# Fitting a minibinder to ribosomal protein eL31

The target, large ribosomal subunit protein eL31 from Thermoprotei: MSEEGKITRSIHVIPLKRVYWGRRTNRADRAVRLIRKYVRRHFKEAEKIIIDPAVNEYVWSRSREKPPRRVIVEIRFDKEEKTAKVLLIRSSKAKIMSANSK

The starting design, a 72-residue minibinder: QYEVIPLPDVSSIDEAFSKSKERILENPELPDGGRLFIFYDKKNDVYYDIHVRRLSENSFEFDARIRPASQQ

Predicted structure:
Amino acid sequence: MSEEGKITRSIHVIPLKRVYWGRRTNRADRAVRLIRKYVRRHFKEAEKIIIDPAVNEYVWSRSREKPPRRVIVEIRFDKEEKTAKVLLIRSSKAKIMSANSK
Amino acid sequence: QYEVIPLPDVSSIDEAFSKSKERILENPELPDGGRLFIFYDKKNDVYYDIHVRRLSENSFEFDARIRPASQQ
């Protein structure tokens, strides 16, 4: 089987700022839902989405009403389990957030 | 067209992914064909060929293949 030595991971910058267009009181909860919706849209074969606790901690760390405007994640998709695992990328070096098409 | 970058040895595929991610986060501009990072794992005597390509304005895909170094 030629793919047994092939392992795929991906990095995504997920915009979250639209949660600020709605109710203030549950913005962080809606931000996490937006992350799940993003993963479901981009990984249609995924039946289960596991968001690593570090991602949730980052989204809720400042205030439940002031989530970050975007998050950088690594997504690992397991074809056998049909599971997408979402991991936080620490972004101290993240030019990727400002270099959209370049 | 791939840009091929040989990098220092690693001890696992997770380390290879970590170093390639670091390089992309520092310099996210890619040629149209992407970028190929090649790592050697001395312990297991294999290469990790990690091909990185841009999926969209805000996403990258990293495909790793494990290739025997000297047994072919």

The site centers on a target strand running from I7 to V13. The binder's fourth strand pairs with it through backbone hydrogen bonds, while the binder's first helix and the following loop lie against target I7, R9, I11, E74, I89, K95 and I96.

Every structure and binding effect here comes from computation, not experiment. Each mutant is built on, and compared with, the best design so far: the template.

## The paired strand and the helix beside it

D14W+N58K is computed to bind far more weakly. In the template, helix residue D14 forms a salt bridge with target R9, and loop residue N58 hydrogen-bonds to target V13, backbone to backbone. Tryptophan cannot supply that negative charge, but the mutant has no reliable placement, so either swap could be responsible.

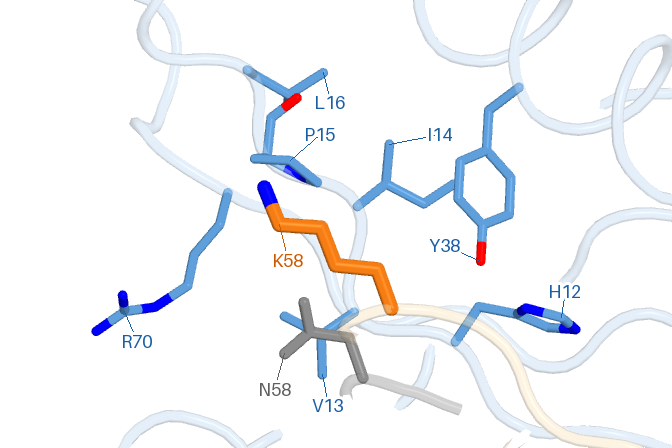
N58K overlaid on the template's pose near target H12, V13 and Y38, with the old side chain gray, the new one orange and target residues blue. Dashes in these pictures mark polar contacts in a single prediction; some don't hold up in repeat predictions, and the text doesn't count them.

The predicted effect of F62D+D63Q, both on the fourth strand, is much weaker binding. F62 normally rests against target R9 and I11, and D63 hydrogen-bonds to target T8. The mutant finds no dependable pose. Replacing a greasy ring with a small charged group plausibly hurts, though the swaps cannot be separated.

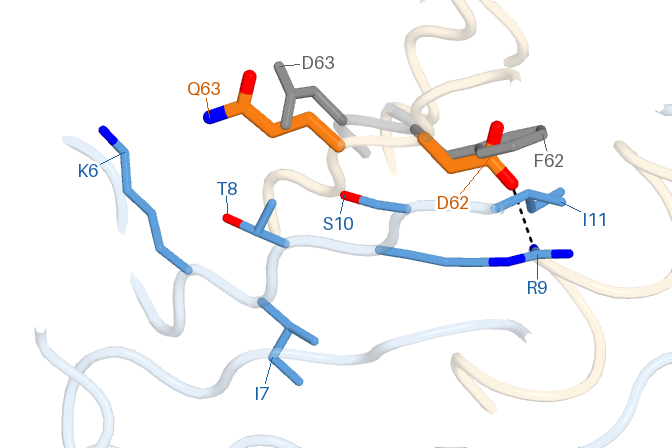
F62D+D63Q beside target K6, T8, R9 and I11.

F60W+E61Q, on the same strand, is predicted to perform better than the template. W60 keeps the backbone bond to target I11 and the contact with target I96, and now also packs against I11. Q61 touches target T8 as the glutamate did, and binder P28 gains target A99. The larger ring may fill the hydrophobic patch better, although neither swap is tested alone. Both enter the template.

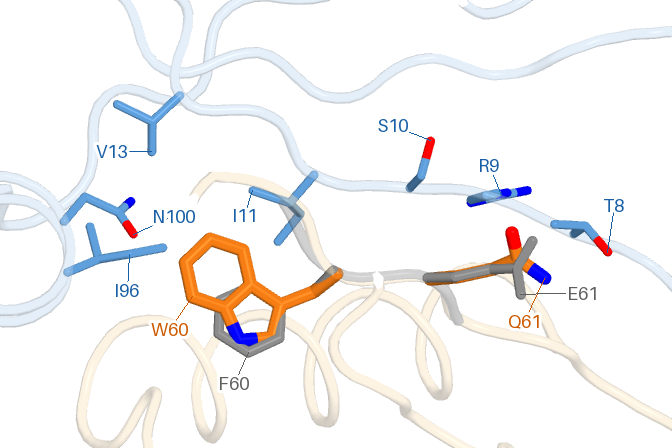
F60W+E61Q with target T8, I11 and I96.

Applied to this new template, F17Y+P28S+R65Y strongly disfavors binding in the model. On the helix, Y17 keeps the packing against target I7 and R9 and adds a hydrogen bond to I7's backbone. On the strand, Y65 reaches target K6. But loop residue S28 trades proline's contacts with target K95, I96 and A99 for a backbone bond to target N100. The pose shifts, and binder L25 and W60 both lose target I96, which may outweigh the new bonds.

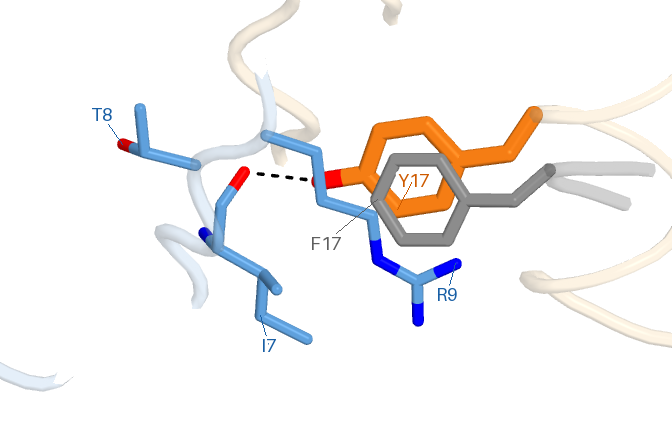
F17Y next to target I7, T8 and R9.

V4I+K21M+D63E is expected to leave the binder better able to bind. On the helix, M21 gives up lysine's salt bridge with target E74 and its contact with target I89, and lies against target R9, I11 and E74. Nearby, binder L25 gains target I11 and A94 and a backbone bond to target K95, while P28 loses target A99.

Strand residue E63 stays against target K6 without the hydrogen bond to T8, and I4, on the first strand, makes no lasting contact. Better nonpolar packing around the helix is a plausible but unisolated cause. All three swaps are carried forward.

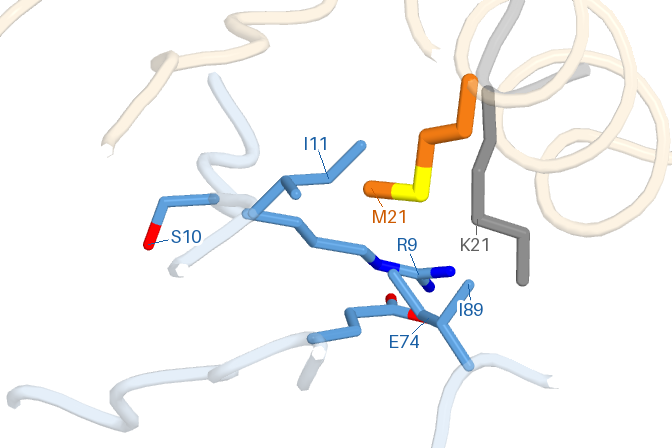
K21M among target R9, I11, E74 and I89.

Benchmarked against the updated template, F17L+E26Q ranks lower for predicted binding. Both sit on the helix. L17 still meets target R9 but no longer I7, and binder L25 loses target I96. Q26, replacing a glutamate that only grazed the target, hydrogen-bonds to the backbone of target K93, apparently too little compensation.

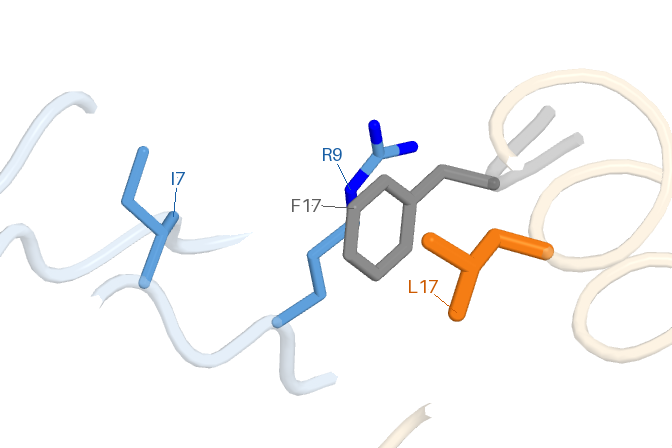
F17L beside target I7 and R9.

E57A+F62K+A64V is computed to bind far more weakly, with no trustworthy pose. Loop residue E57 had no stable contact to lose. On the strand, lysine puts a positive charge where F62 lay against the positive target R9, and valine adds bulk where A64 pairs with target I7. Either could be disruptive.

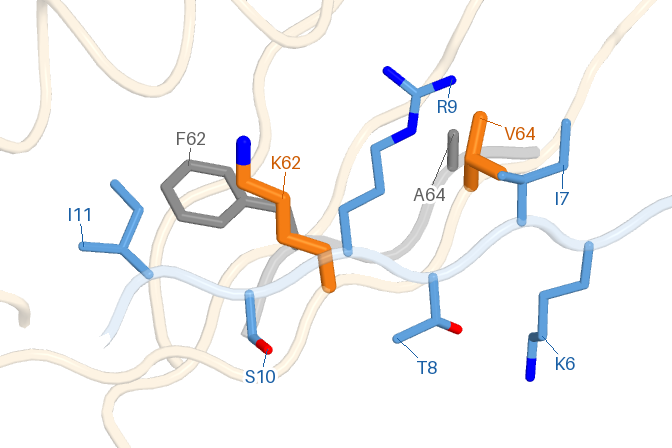
F62K+A64V overlaid on the template's pose, along target I7, R9 and I11.

## The margins and the helix's far end

Y40F+N44R is predicted to make binding neither stronger nor weaker. Position 40, on the binder's second strand, and position 44, in a loop, have no sustained target contact before or after, which fits the result. The template stays.

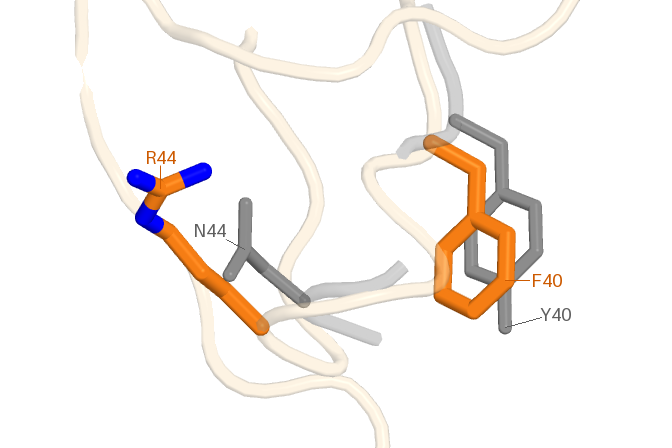
Y40F+N44R, with no target residue near enough to draw.

L25I+E26Y+R65Q is predicted to perform on par with the template and is not adopted. On the helix, I25 keeps target I89 and I96, drops I11 and A94, and moves its backbone bond from K95 to I96. Y26 leans on target K93. On the strand, Q65 packs against target K6, where arginine had placed like charges close together. Small gains and losses may cancel.

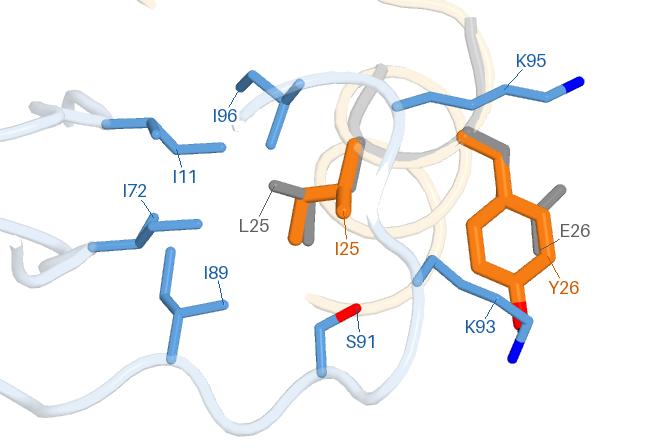
L25I+E26Y near target I11, I89, K93 and I96.

F17M+L25R+E63Q disfavors binding in the model. Helix residue M17 retains target I7 and R9, and strand residue Q63 touches target T8 as well as K6. The clearest loss is at R25, which keeps only target I89 from leucine's contacts. A charged side chain probably suits this hydrophobic patch poorly, though the other swaps may contribute.

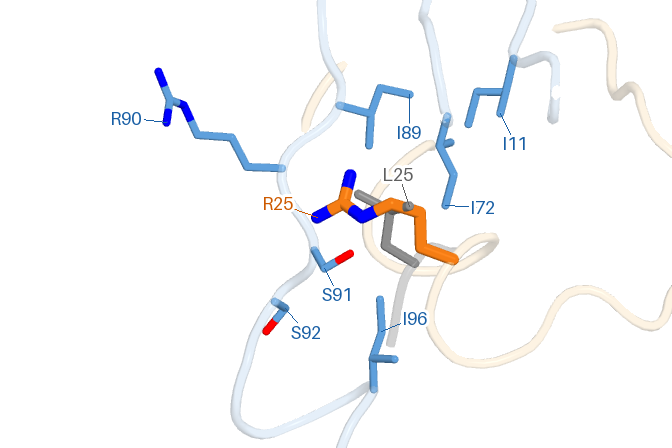
L25R facing target I11, I89 and I96.

Q61K+I66L is expected to leave the binder about as able to bind, and is not kept. Both are on the fourth strand. K61 meets target T8 just as glutamine did, and L66 only brushes target G5 and now I7, so little changes.

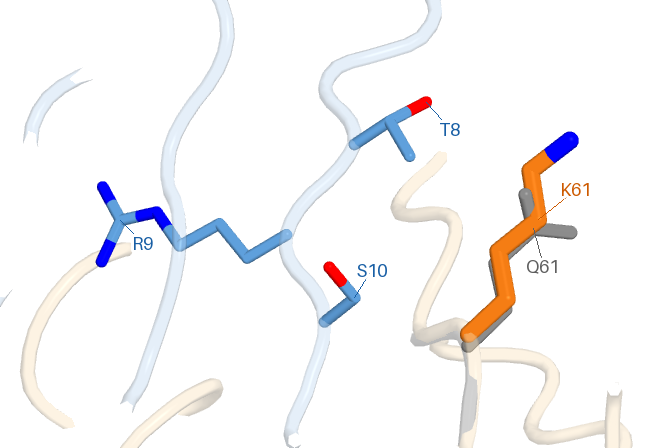
Q61K beside target T8, R9 and S10.

P28E+N58M, a pair of loop swaps, ranks far lower for predicted binding, with no settled pose. P28 had nestled against target K95 and I96, and glutamate lacks its rigid, nonpolar ring. N58 had closed the strand pairing at target V13. Either change could unseat the binder.

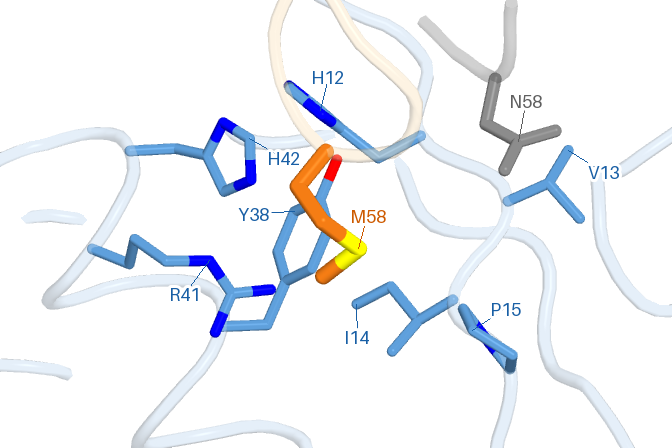
N58M overlaid on the template's pose near target H12, V13 and Y38.

L25F+E63Y is computed to bind far more weakly. On the helix, F25 still reaches target I11, I89, A94 and I96 but lacks the backbone bond to K95. On the strand, Y63 leaves target K6 and only skims I7 and T8. The ring at 25 may fit awkwardly, or the acid near K6 may be missed, but the contacts do not fully explain so large a drop.

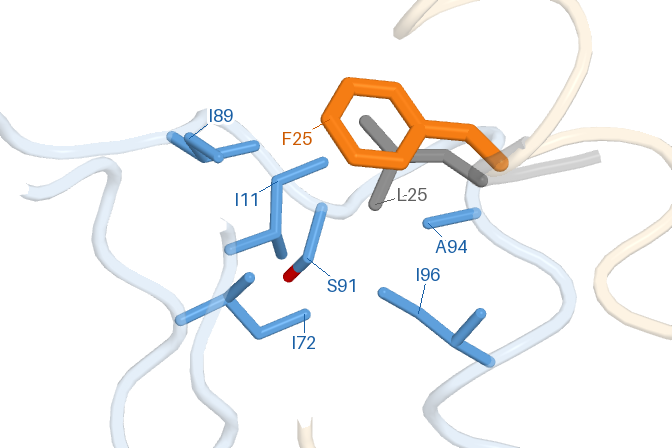
L25F among target I11, I89, A94 and I96.

## Around target R9, I11 and I96

The predicted effect of F62K+A64K is much weaker binding, and no credible pose emerges. These strand positions normally pair with target R9 and I7. The swaps remove a ring and bring extra positive charge toward a strand already carrying target K6 and R9, probably a poor match.

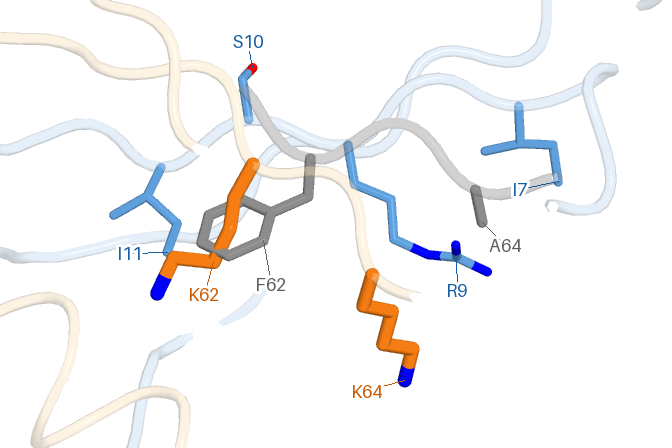
F62K+A64K against target I7, R9 and I11.

E57I+F62T is predicted to perform far worse than the template. Strand residue T62 keeps the backbone pairing with target R9 and adds a hydrogen bond to that backbone, but loses the ring's packing on R9 and I11. Loop residue I57 picks up target N100, binder I24 gains target I11, and binder L25 trades target I11 for I72. With the pairing at 62 intact, the missing ring is the likeliest explanation.

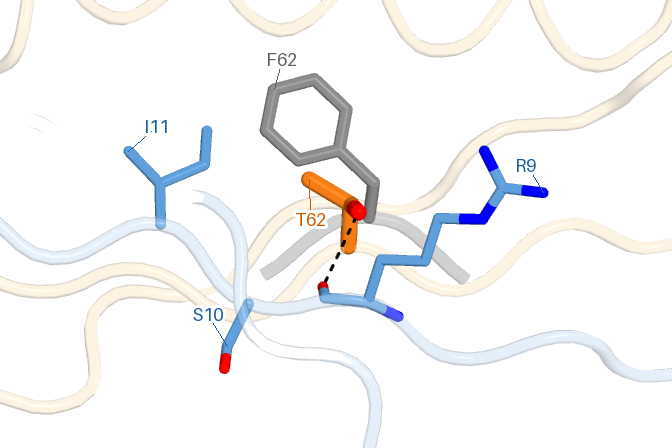
F62T beside target R9, S10 and I11.

D14E+I24V+L25A, all on the helix, disfavors binding in the model. E14 keeps the salt bridge to target R9 and adds another to R76, while V24 loses a faint touch on target I96. A25 makes backbone bonds to target K95 and I96 but none of leucine's packing, so it is probably too small for the patch.

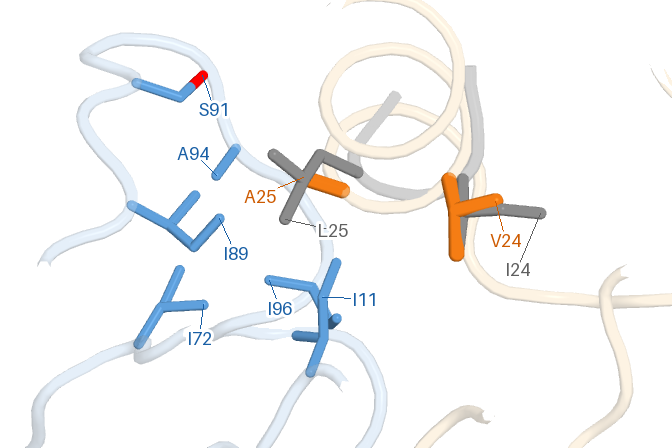
L25A+I24V near target I11, I89 and I96.

M21P+P28F is expected to leave the binder far less able to bind, with no convincing placement. Proline tends to disrupt a helix, and here it replaces a side chain covering target R9, I11 and E74. Phenylalanine also removes the loop proline beside target K95 and I96, so the cause is ambiguous.

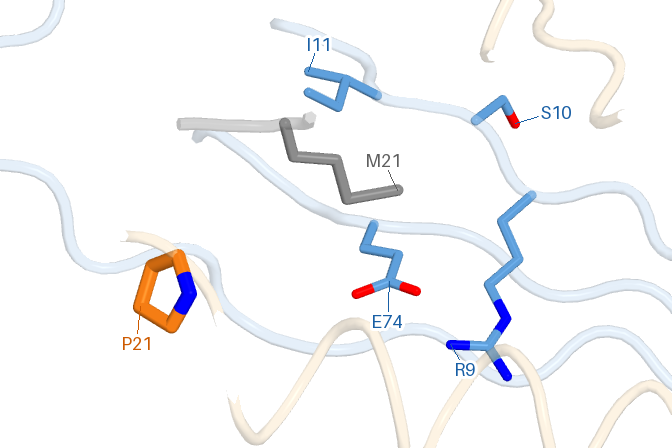
M21P overlaid on the template's pose near target R9, I11 and E74.

P28R+E57A, both in loops, ranks far lower for predicted binding and yields no reliable pose. E57 had no lasting contact, so suspicion falls on P28R, which loses proline's rigidity and brings a positive charge toward target K95.

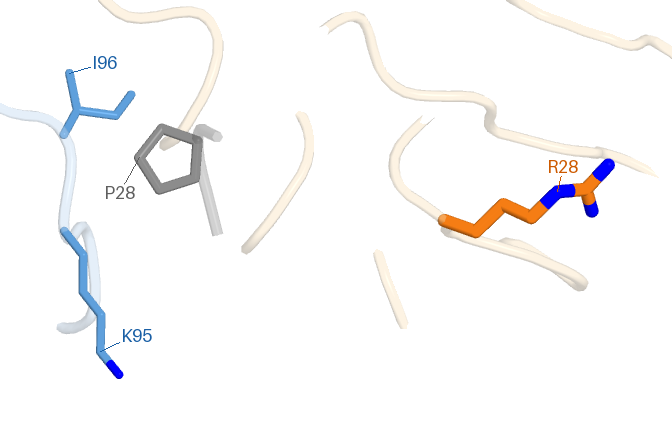
P28R overlaid on the template's pose beside target K95 and I96.

S59H+F62G+A64K is computed to bind far more weakly, again without a dependable pose. All three lie on the paired strand. Histidine enlarges the residue against target H12, glycine removes the ring covering target R9 and I11, and lysine adds charge opposite target I7. Their shares of the loss are unknown.

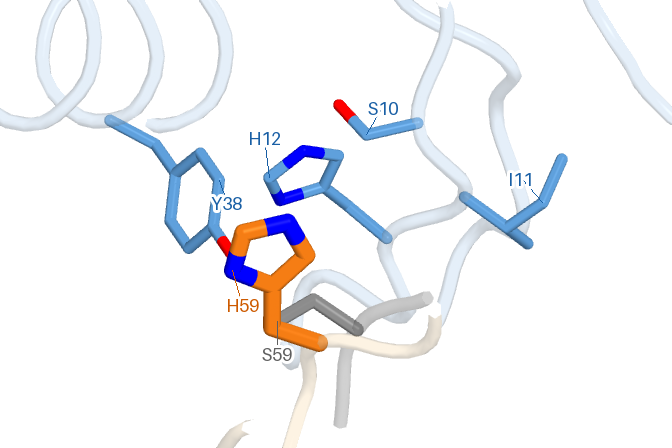
S59H near target S10, I11, H12 and Y38.

## What eL31 asks of a binder

The best design carries V4I+K21M+F60W+E61Q+D63E. It has a confidently modelled interface and is predicted to bind far better than the start.

Its sequence: QYEIIPLPDVSSIDEAFSKSMERILENPELPDGGRLFIFYDKKNDVYYDIHVRRLSENSWQFEARIRPASQQ

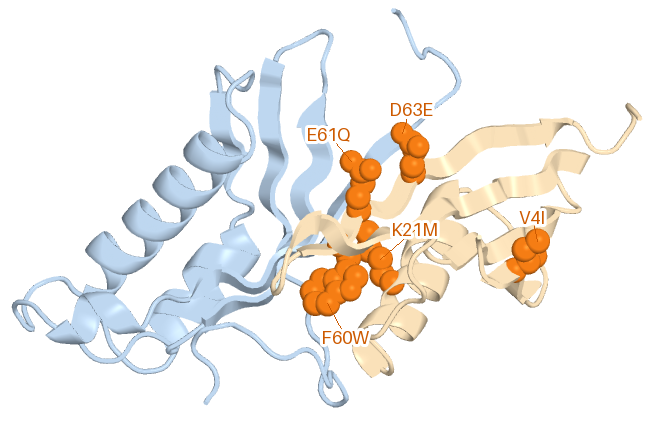
The final complex, with the target pale blue, the binder pale orange and side chains that differ from the start as orange spheres.

Because swaps always came in groups, preferences at single positions are inferences. The predictions favor a binder strand paired with target I7 to V13 through positions 58, 60, 62 and 64, with aromatic side chains at 60 and 62 covering target I11. Every mutant that replaced F62 or P28 fared far worse, as did those changing N58 or A64, though always alongside one of those two or D14.

On the helix, they favor phenylalanine at 17 against target I7 and R9, methionine at 21, and a medium aliphatic residue at 25, leucine or isoleucine, against target I89 and I96. Proline at 28 completes that patch. Acids at 14 and 63 complement target R9 and K6, while positions 40, 44, 61 and 66 appear tolerant.

The predictions argue against small or charged residues at 62, lysine at 64, and tiny, charged or aromatic residues at 25. Above all, they discourage giving up nonpolar packing in exchange for an extra hydrogen bond or salt bridge.